# Side-chain replacements in a minibinder for a phosphate transporter subunit

The target is the phosphate ABC transporter ATP-binding protein from Tissierellia.

Target sequence: MAKILETTNLVFNGKLYYPDISINRGSIVFIQGPSGSGKSTFLRLINNMVSPSEGKILYNDVDIEKLDSIGLRRKIILAGQSIYLFNDTIRNNFIQFHKYRETQSPKDREIKEYLNACCIDFSMGISCENLSGGEKQRIFLAIALSFKPETLLLDEPTSALDSSTADCVMTNIVDYCKQSGITLIVVSHDTTLADKYGEQIINFGGIENEWNSFY

Starting binder sequence: MDFKELLKKINEKLNGKLSDELVEVLKEIFNTGTYKDFKKMDKKLIPFSDELGDFKFDVIIYFFKQLEKEQ

The two are predicted to dock like this:
């Protein structure tokens, strides 16, 4: 039961107060709470994209402020809400992202497996330019899986998907992460997905945070 | 390659305009040779994490690495 992530007395911007959190390696964790409760900000904090005003974050028992930020971003991958894809084919998006990371690009068979894990069944030779937001989101997620992270952070990963596609994606991603030993942390307001897949469910209190900021 | 050409290449790949503040930091990194220490360069970019995300960091660092190799 090795912990991969631990937070203590975490505060952002003097306003967002987080509970103390402990996450075991290879677990499936859902973070819930109302809009404005700091869910997306929490993901950015543990990915060292923003700094807390108080408290500390341990990753593999080391304070993340002491870790090499480039090295940390190779271990923790955030598939956020801002989707970026090169104006190129799906295949070439995999190739280009790995080129800029200086990692070996997956072969076509592996790319197909990552796309299938995100419930994408159309050709990787298709241009990304004219795809829907939900299709782009799933392709972006498939590319993130190909980075083989230790920890995968998903920020509302099904927000642009209908319910059947959302269930397909979450089922496949959870199965993939469990089989691969990947720690999965999902921010979602969909309690059905959290109840079905969450091994740990963490609730952030938006109203309590607002009252603490005022008082 | 000069800074104007470098910035053009980065913008073409990122398909968007970088904030003026970020561009000034990139210009400083270029002019001072800070890019020769990629960990130091990355630390200067961290304040722009919301604009960059993980993937755009990689593109920027990659192009500065190519610049270093040409030196």
């Amino acid at each position: 039961m090795a912990k991969i992530l631990e937070t203590t007395n975490l505060v952002f911007n003097g306003k967002l107060y987080y509970p103390d959190i402990s996450i075991n390696r290879g677990s499936i964790v859902f973070i819930q709470g109302p809009s404005g409760s700091g869910k997306s900000t929490f993901l950015r904090l543990i990915n060292n994209m923003v700094s807390p005003s108080e408290g500390k974050i341990l990753y593999n028992d080391v304070d993340i402020e002491k870790l090499d930020s480039i090295g940390l971003r190779r271990k923790i991958i955030l598939a956020g809400q801002s989707i970026y894809l090169f104006n190129d084919t799906i295949r070439n998006n995999f190739i280009q992202f790995h080129k800029y990371r200086e990692t070996q690009s997956p072969k076509d068979r592996e790319i197909k497996e990552y796309l299938n894990a995100c419930c994408i069944d159309f050709s990787m030779g298709i241009s990304c330019e004219n795809l829907s937001g939900g299709e782009k989101q799933r392709i972006f997620l498939a590319i993130a899986l190909s980075f083989k992270p230790e920890t995968l952070l998903l920020d509302e990963p099904t927000s642009a998907l209908d319910s059947s596609t959302a269930d397909c994606v979450m089922t496949n991603i959870v199965d993939y992460c469990k089989q691969s030993g990947i720690t999965l942390i999902v921010v979602s307001h969909d309690t059905t997905l959290a109840d079905k897949y969450g091994e740990q469910i963490i609730n952030f209190g938006g109203i309590e945070n607002e009252w603490n900021s005022f008082y | 390659m000069d800074f104007k050409e470098l910035l053009k290449k980065i913008n073409e790949k990122l398909n968007g305009k970088l904030s003026d503040e970020l561009v000034e930091v990139l210009k400083e990194i270029f002019n001072t040779g800070t890019y020769k220490d990629f960990k130091k360069m990355d630390k200067k970019l961290i304040p722009f994490s919301d604009e960059l995300g993980d993937f755009k960091f990689d593109v920027i660092i990659y192009f500065f690495k190519q610049l270093e190799k040409e030196q």

All structures and changes in binding described here are computed predictions, not measurements.

## Design 1

Together, the binder replacements S49E, F55Y and F63Y come out far behind the starting sequence, our first reference, in the prediction. Loop residue S49 hydrogen-bonds to the backbone of target M49, whereas glutamate only packs there. In helix 4, Y55 gains a hydrogen bond to the target's L78 backbone and keeps contact with F97 and F140, but loses F147. Y63 adds a hydrogen bond to target Y100. The new bonds apparently cannot offset the losses, which include binder D54's hold on target N47 and R73.

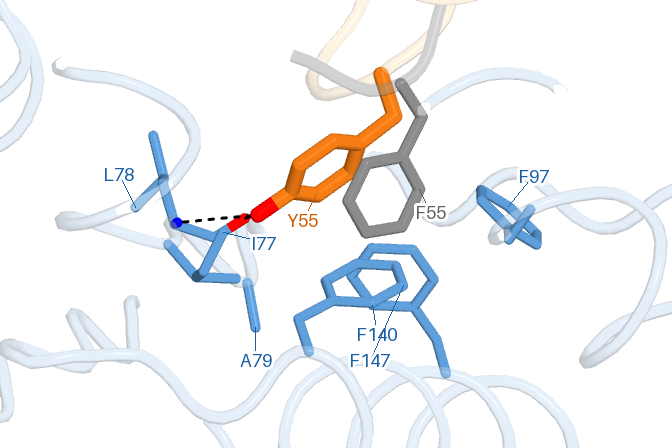
F55Y near target L78, F97, F140 and F147, with the old side chain gray, the new one orange and target residues blue. In every panel, a dashed line is a polar contact in that particular model; the description keeps to bonds found in a majority of the models.

## Design 2

F38M, K39L and S49N are expected to hurt binding. In helix 3, M38 packs more fully against target I70, but L39 gives up the lysine's contact with target D68. Leucine is probably a poor partner for that acidic residue. N49 preserves the serine's contacts, and the reference is unchanged.

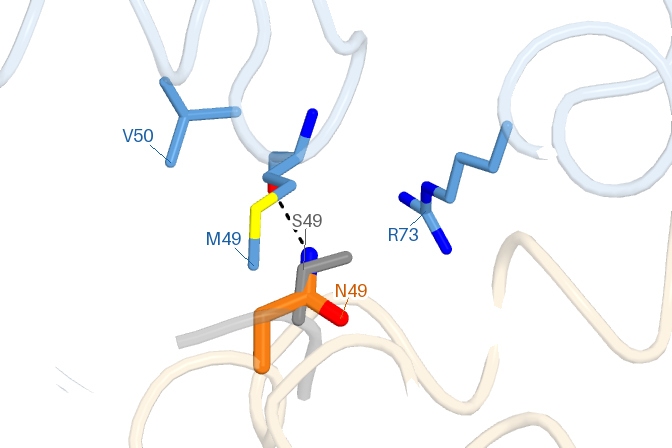
S49N beside target M49, V50 and R73.

## Design 3

With K39Y and F57D, the design falls far behind in the prediction. No reliable binding arrangement emerges, so only the old contacts can be read: K39 lies against target D68, and F57, in helix 4, against target R73. Losing the lysine's complementary charge or the ring's packing surface could be responsible.

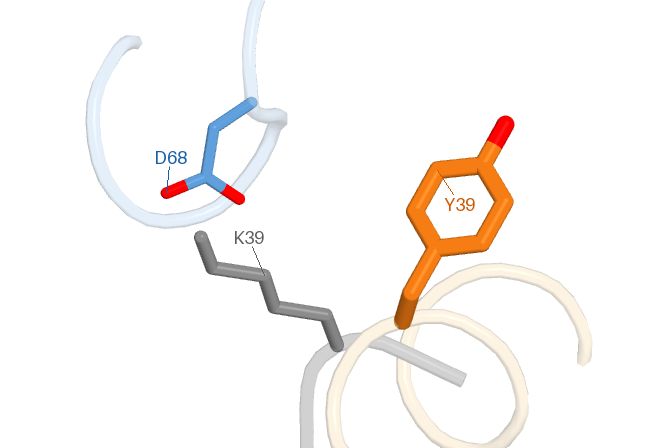
K39Y near target D68, with the variant superimposed on the earlier design's pose.

## Design 4

The combination of G53D, F55L and I61V is expected to hurt considerably. Loop residue D53 only grazes target S82 and Y84. The smaller L55 and V61 keep their predecessors' partners, target F97, F140 and F147 for the first and I70 for the second. Looser packing is possible, and binder S49 also loses its hydrogen bond to the target's M49 backbone.

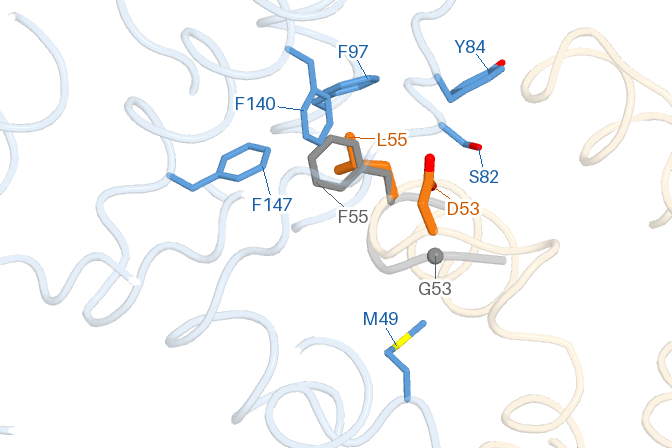
F55L and G53D with target M49, S82, Y84, F97, F140 and F147.

## Design 5

E28D and F38L put the design ahead in the prediction. Position 28, in helix 2, has no persistent target contact with either side chain, and position 38 only brushes target I70 before and after. The contacts do not explain the gain. Both replacements enter the reference.

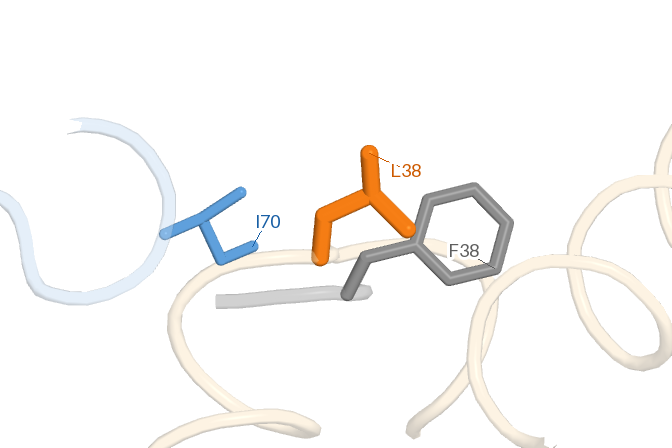
F38L beside target I70.

## Design 6

N15Q, F63I and Q66M are expected to weaken binding. Loop residue Q15 skims more of the target's Y84–N87 stretch than asparagine does, while position 66 stays marginal to target E102. The clearest difference is that I63 loses the phenylalanine's packing against target Y100, suggesting that a short, branched side chain cannot substitute for the ring.

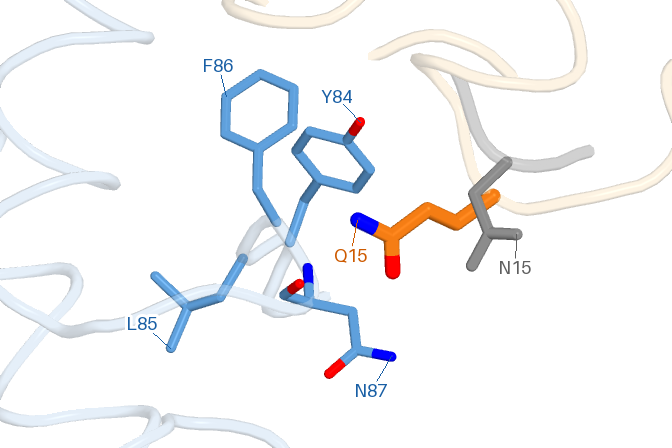
N15Q alongside target Y84, L85, F86 and N87.

## Design 7

The prediction places L14M, F57Y and D58M behind the reference. M14, in helix 1, loses a faint contact with target Y84, and Y57 touches target R73 only lightly where phenylalanine packs against it. In helix 4, D58 forms a salt bridge with target R74 and rests against Y100 and R101; neutral methionine trades these for target I70. The lost charge pair is a plausible cost, despite new polar contacts elsewhere.

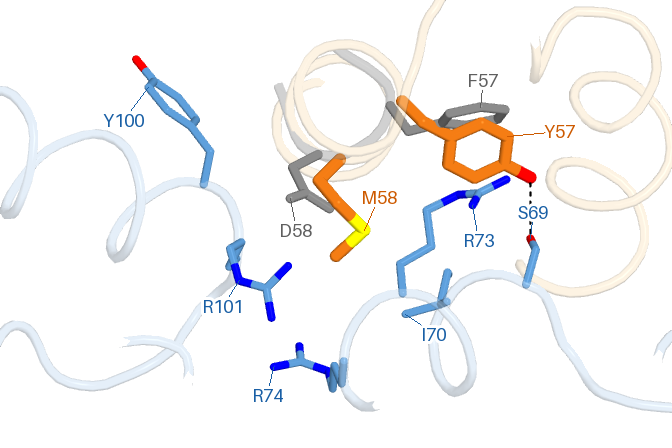
D58M and F57Y among target S69, I70, R73, R74, Y100 and R101.

## Design 8

K39Q, G53L and K56Q are expected to help. Q39 keeps the packing against target D68, and its amide adds a hydrogen bond to the target's S69 backbone. L53 packs against target S82 and Y84, where glycine has no side chain to offer. Position 56, in helix 4, makes no lasting contact in either this design or the reference. The gain probably arises at 39, 53 or both, and all three replacements are carried forward.

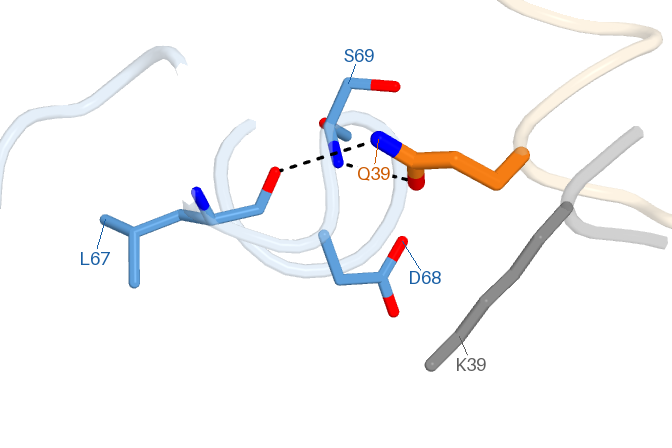
K39Q beside target L67, D68 and S69.

## Design 9

Q39K, L53G and I61L come out behind in the prediction. Restoring lysine removes the hydrogen bond to target S69, and restoring glycine removes the packing on target S82 and Y84. L61 still contacts target I70. This supports the reading of design 8, although the third replacement prevents a clean test. The reference keeps Q39 and L53.

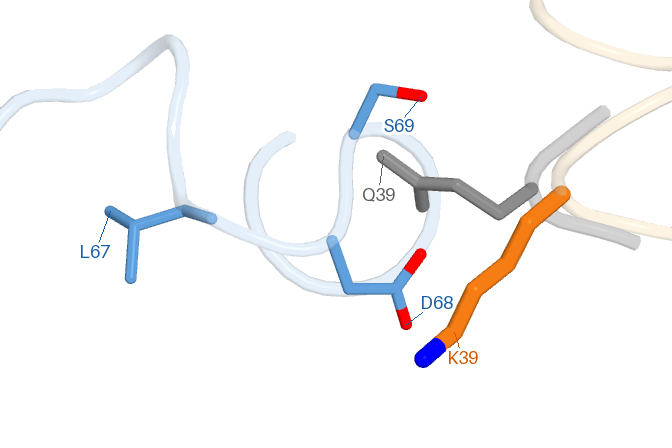
Q39K beside target L67, D68 and S69.

## Design 10

A large loss of binding is expected from S49Q, F55M and Y62K. The model cannot place this binder with confidence. In the reference, S49 hydrogen-bonds to target R44 and M49, F55 packs against target Y84, F86 and F97, and Y62, in helix 4, lies along target K99, Y100 and E102. Exchanging a compact hydroxyl side chain and two rings for flexible chains may disturb all three patches.

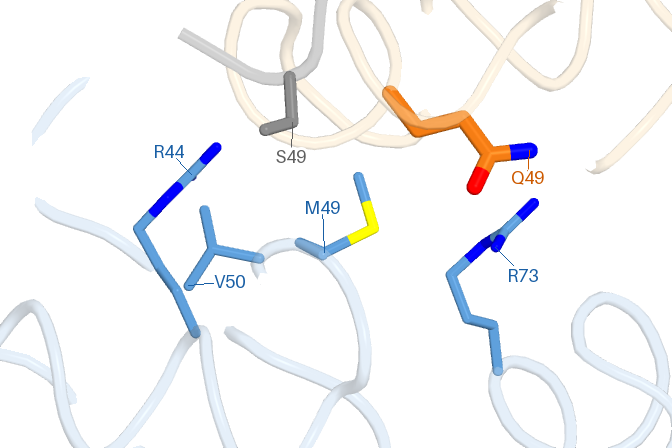
S49Q near target R44, M49, V50 and R73, with the variant overlaid on the earlier design's pose.

## Design 11

I46L and F63K also finish far behind in the prediction. The binder's position is again uncertain. In the reference, I46 of helix 3 packs against target M49, and F63 against target Y100. Leucine alters shape while staying hydrophobic, whereas lysine swaps a ring for a charge. The latter seems more disruptive, but neither is tested alone.

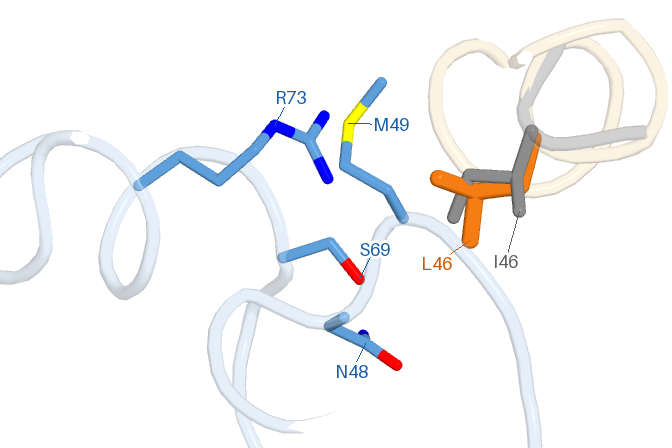
I46L near target N48, M49, S69 and R73.

## Design 12

K13A, G16M and E21D are expected to improve binding. In helix 1, K13 packs against target F86 and Y100; alanine gives up that packing but makes a backbone hydrogen bond to target Y84. Positions 16, in a loop, and 21, in helix 2, have no stable target contacts before or after. Binder D54 and D58 regain packing against target R73 and R101, respectively, so a subtle repositioning may contribute. This design becomes the reference.

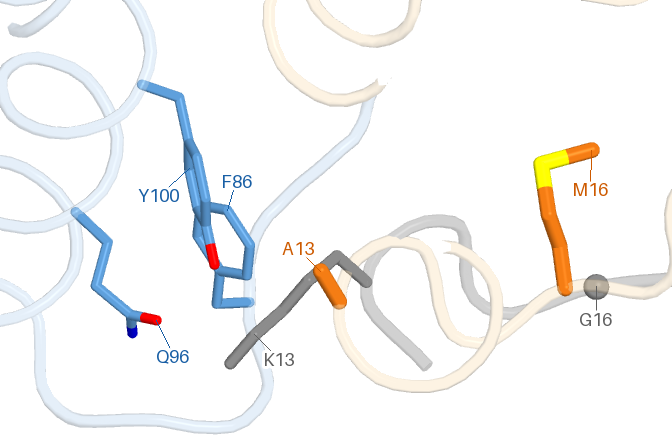
K13A and G16M, shown with target F86, Q96 and Y100.

## Design 13

L53I, Y62D and K65L are expected to hurt severely. No dependable complex is obtained. Isoleucine changes the branching of the side chain that meets target S82 and Y84. In helix 4, D62 replaces the ring lying against target E102 with a like charge, while L65 cannot form the lysine's salt bridge to that glutamate. Electrostatic mismatch is a reasonable suspect.

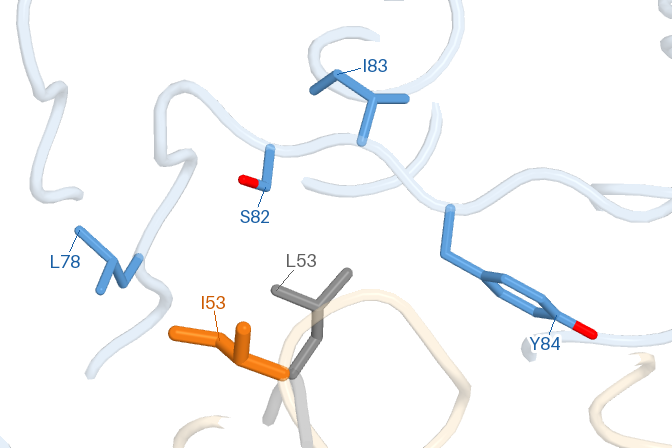
L53I near target L78, S82, I83 and Y84, with the variant placed on the earlier design's pose.

## Design 14

Q39N with D58I leaves the design far behind in the prediction. The shorter N39 keeps the hydrogen bond to the target's S69 backbone but loses the glutamine's other contacts with D68 and S69. I58 packs against target Y100 and R101 but cannot form a salt bridge with R74. As in design 7, hydrophobic packing seems a poor exchange for the charge pair.

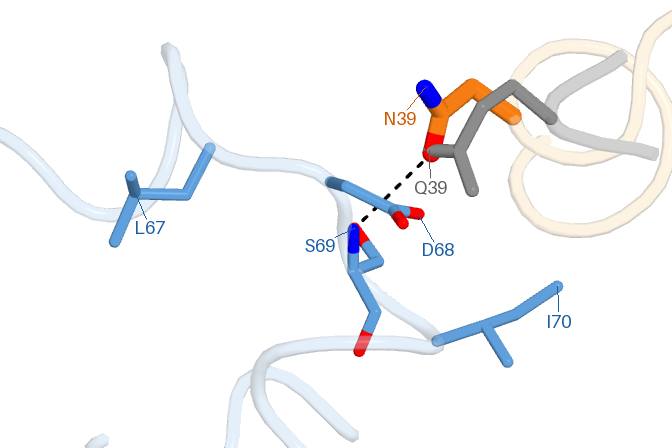
Q39N beside target L67, D68, S69 and I70.

## Design 15

L53F and I61W are expected to hurt markedly. F53 still packs against target S82 and Y84, and W61 against target I70. The rings may be too bulky, but the unchanged partners leave the cause unresolved.

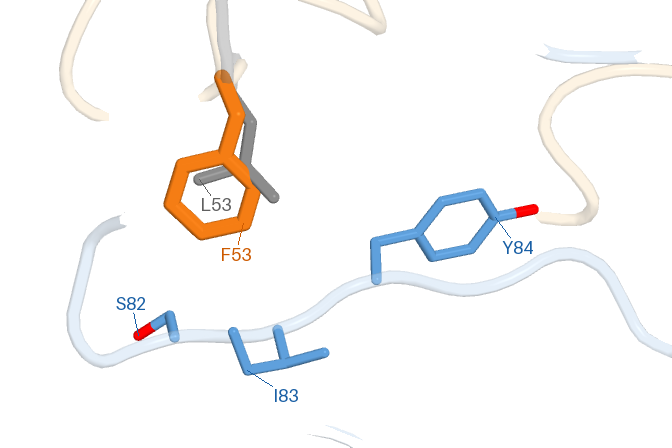
L53F beside target S82, I83 and Y84.

## What the target favors

Design 12 is the best overall and comes out far ahead of the start in the prediction, with a confidently modelled interface. It carries K13A, G16M, E21D, E28D, F38L, K39Q, G53L and K56Q.

Final binder sequence: MDFKELLKKINEALNMKLSDDLVEVLKDIFNTGTYKDLQKMDKKLIPFSDELLDFQFDVIIYFFKQLEKEQ

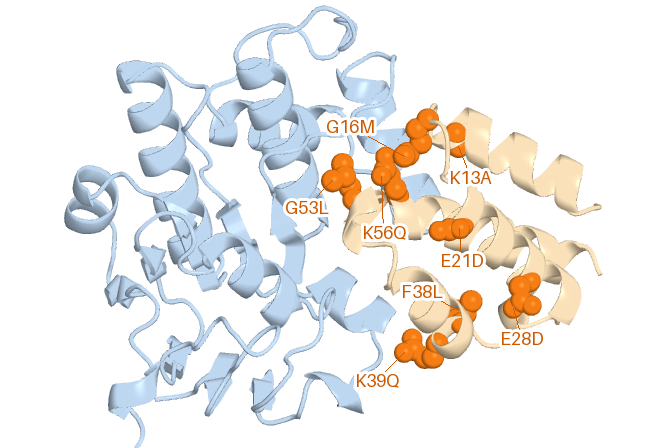
The final complex, with the target pale blue, the binder pale orange and side chains that differ from the start as orange spheres.

Because replacements come in groups, preferences at single positions are inferences. The predictions favor acidic binder residues facing the target's arginines: D42 with R73, D50 with R44 and D58 with R74. Binder K65 and K69 supply the opposite charge for target E102. Hydrogen bonds come from binder Q39 to target D68 and S69, from S49 to target R44 and M49, from D54 to target N47, and from the binder backbone at 13 and 14 to target Y84.

For packing, the predictions favor binder F55 against target F97, and Y62 and F63 around target Y100. Medium-sized aliphatic side chains suit binder positions 46, 53 and 61, with isoleucine against target M49, leucine against Y84 and isoleucine against I70, respectively. They argue against hydrophobic residues at binder position 58, charges in place of the aromatic rings, longer side chains at 49, and added bulk at 53 and 61 together.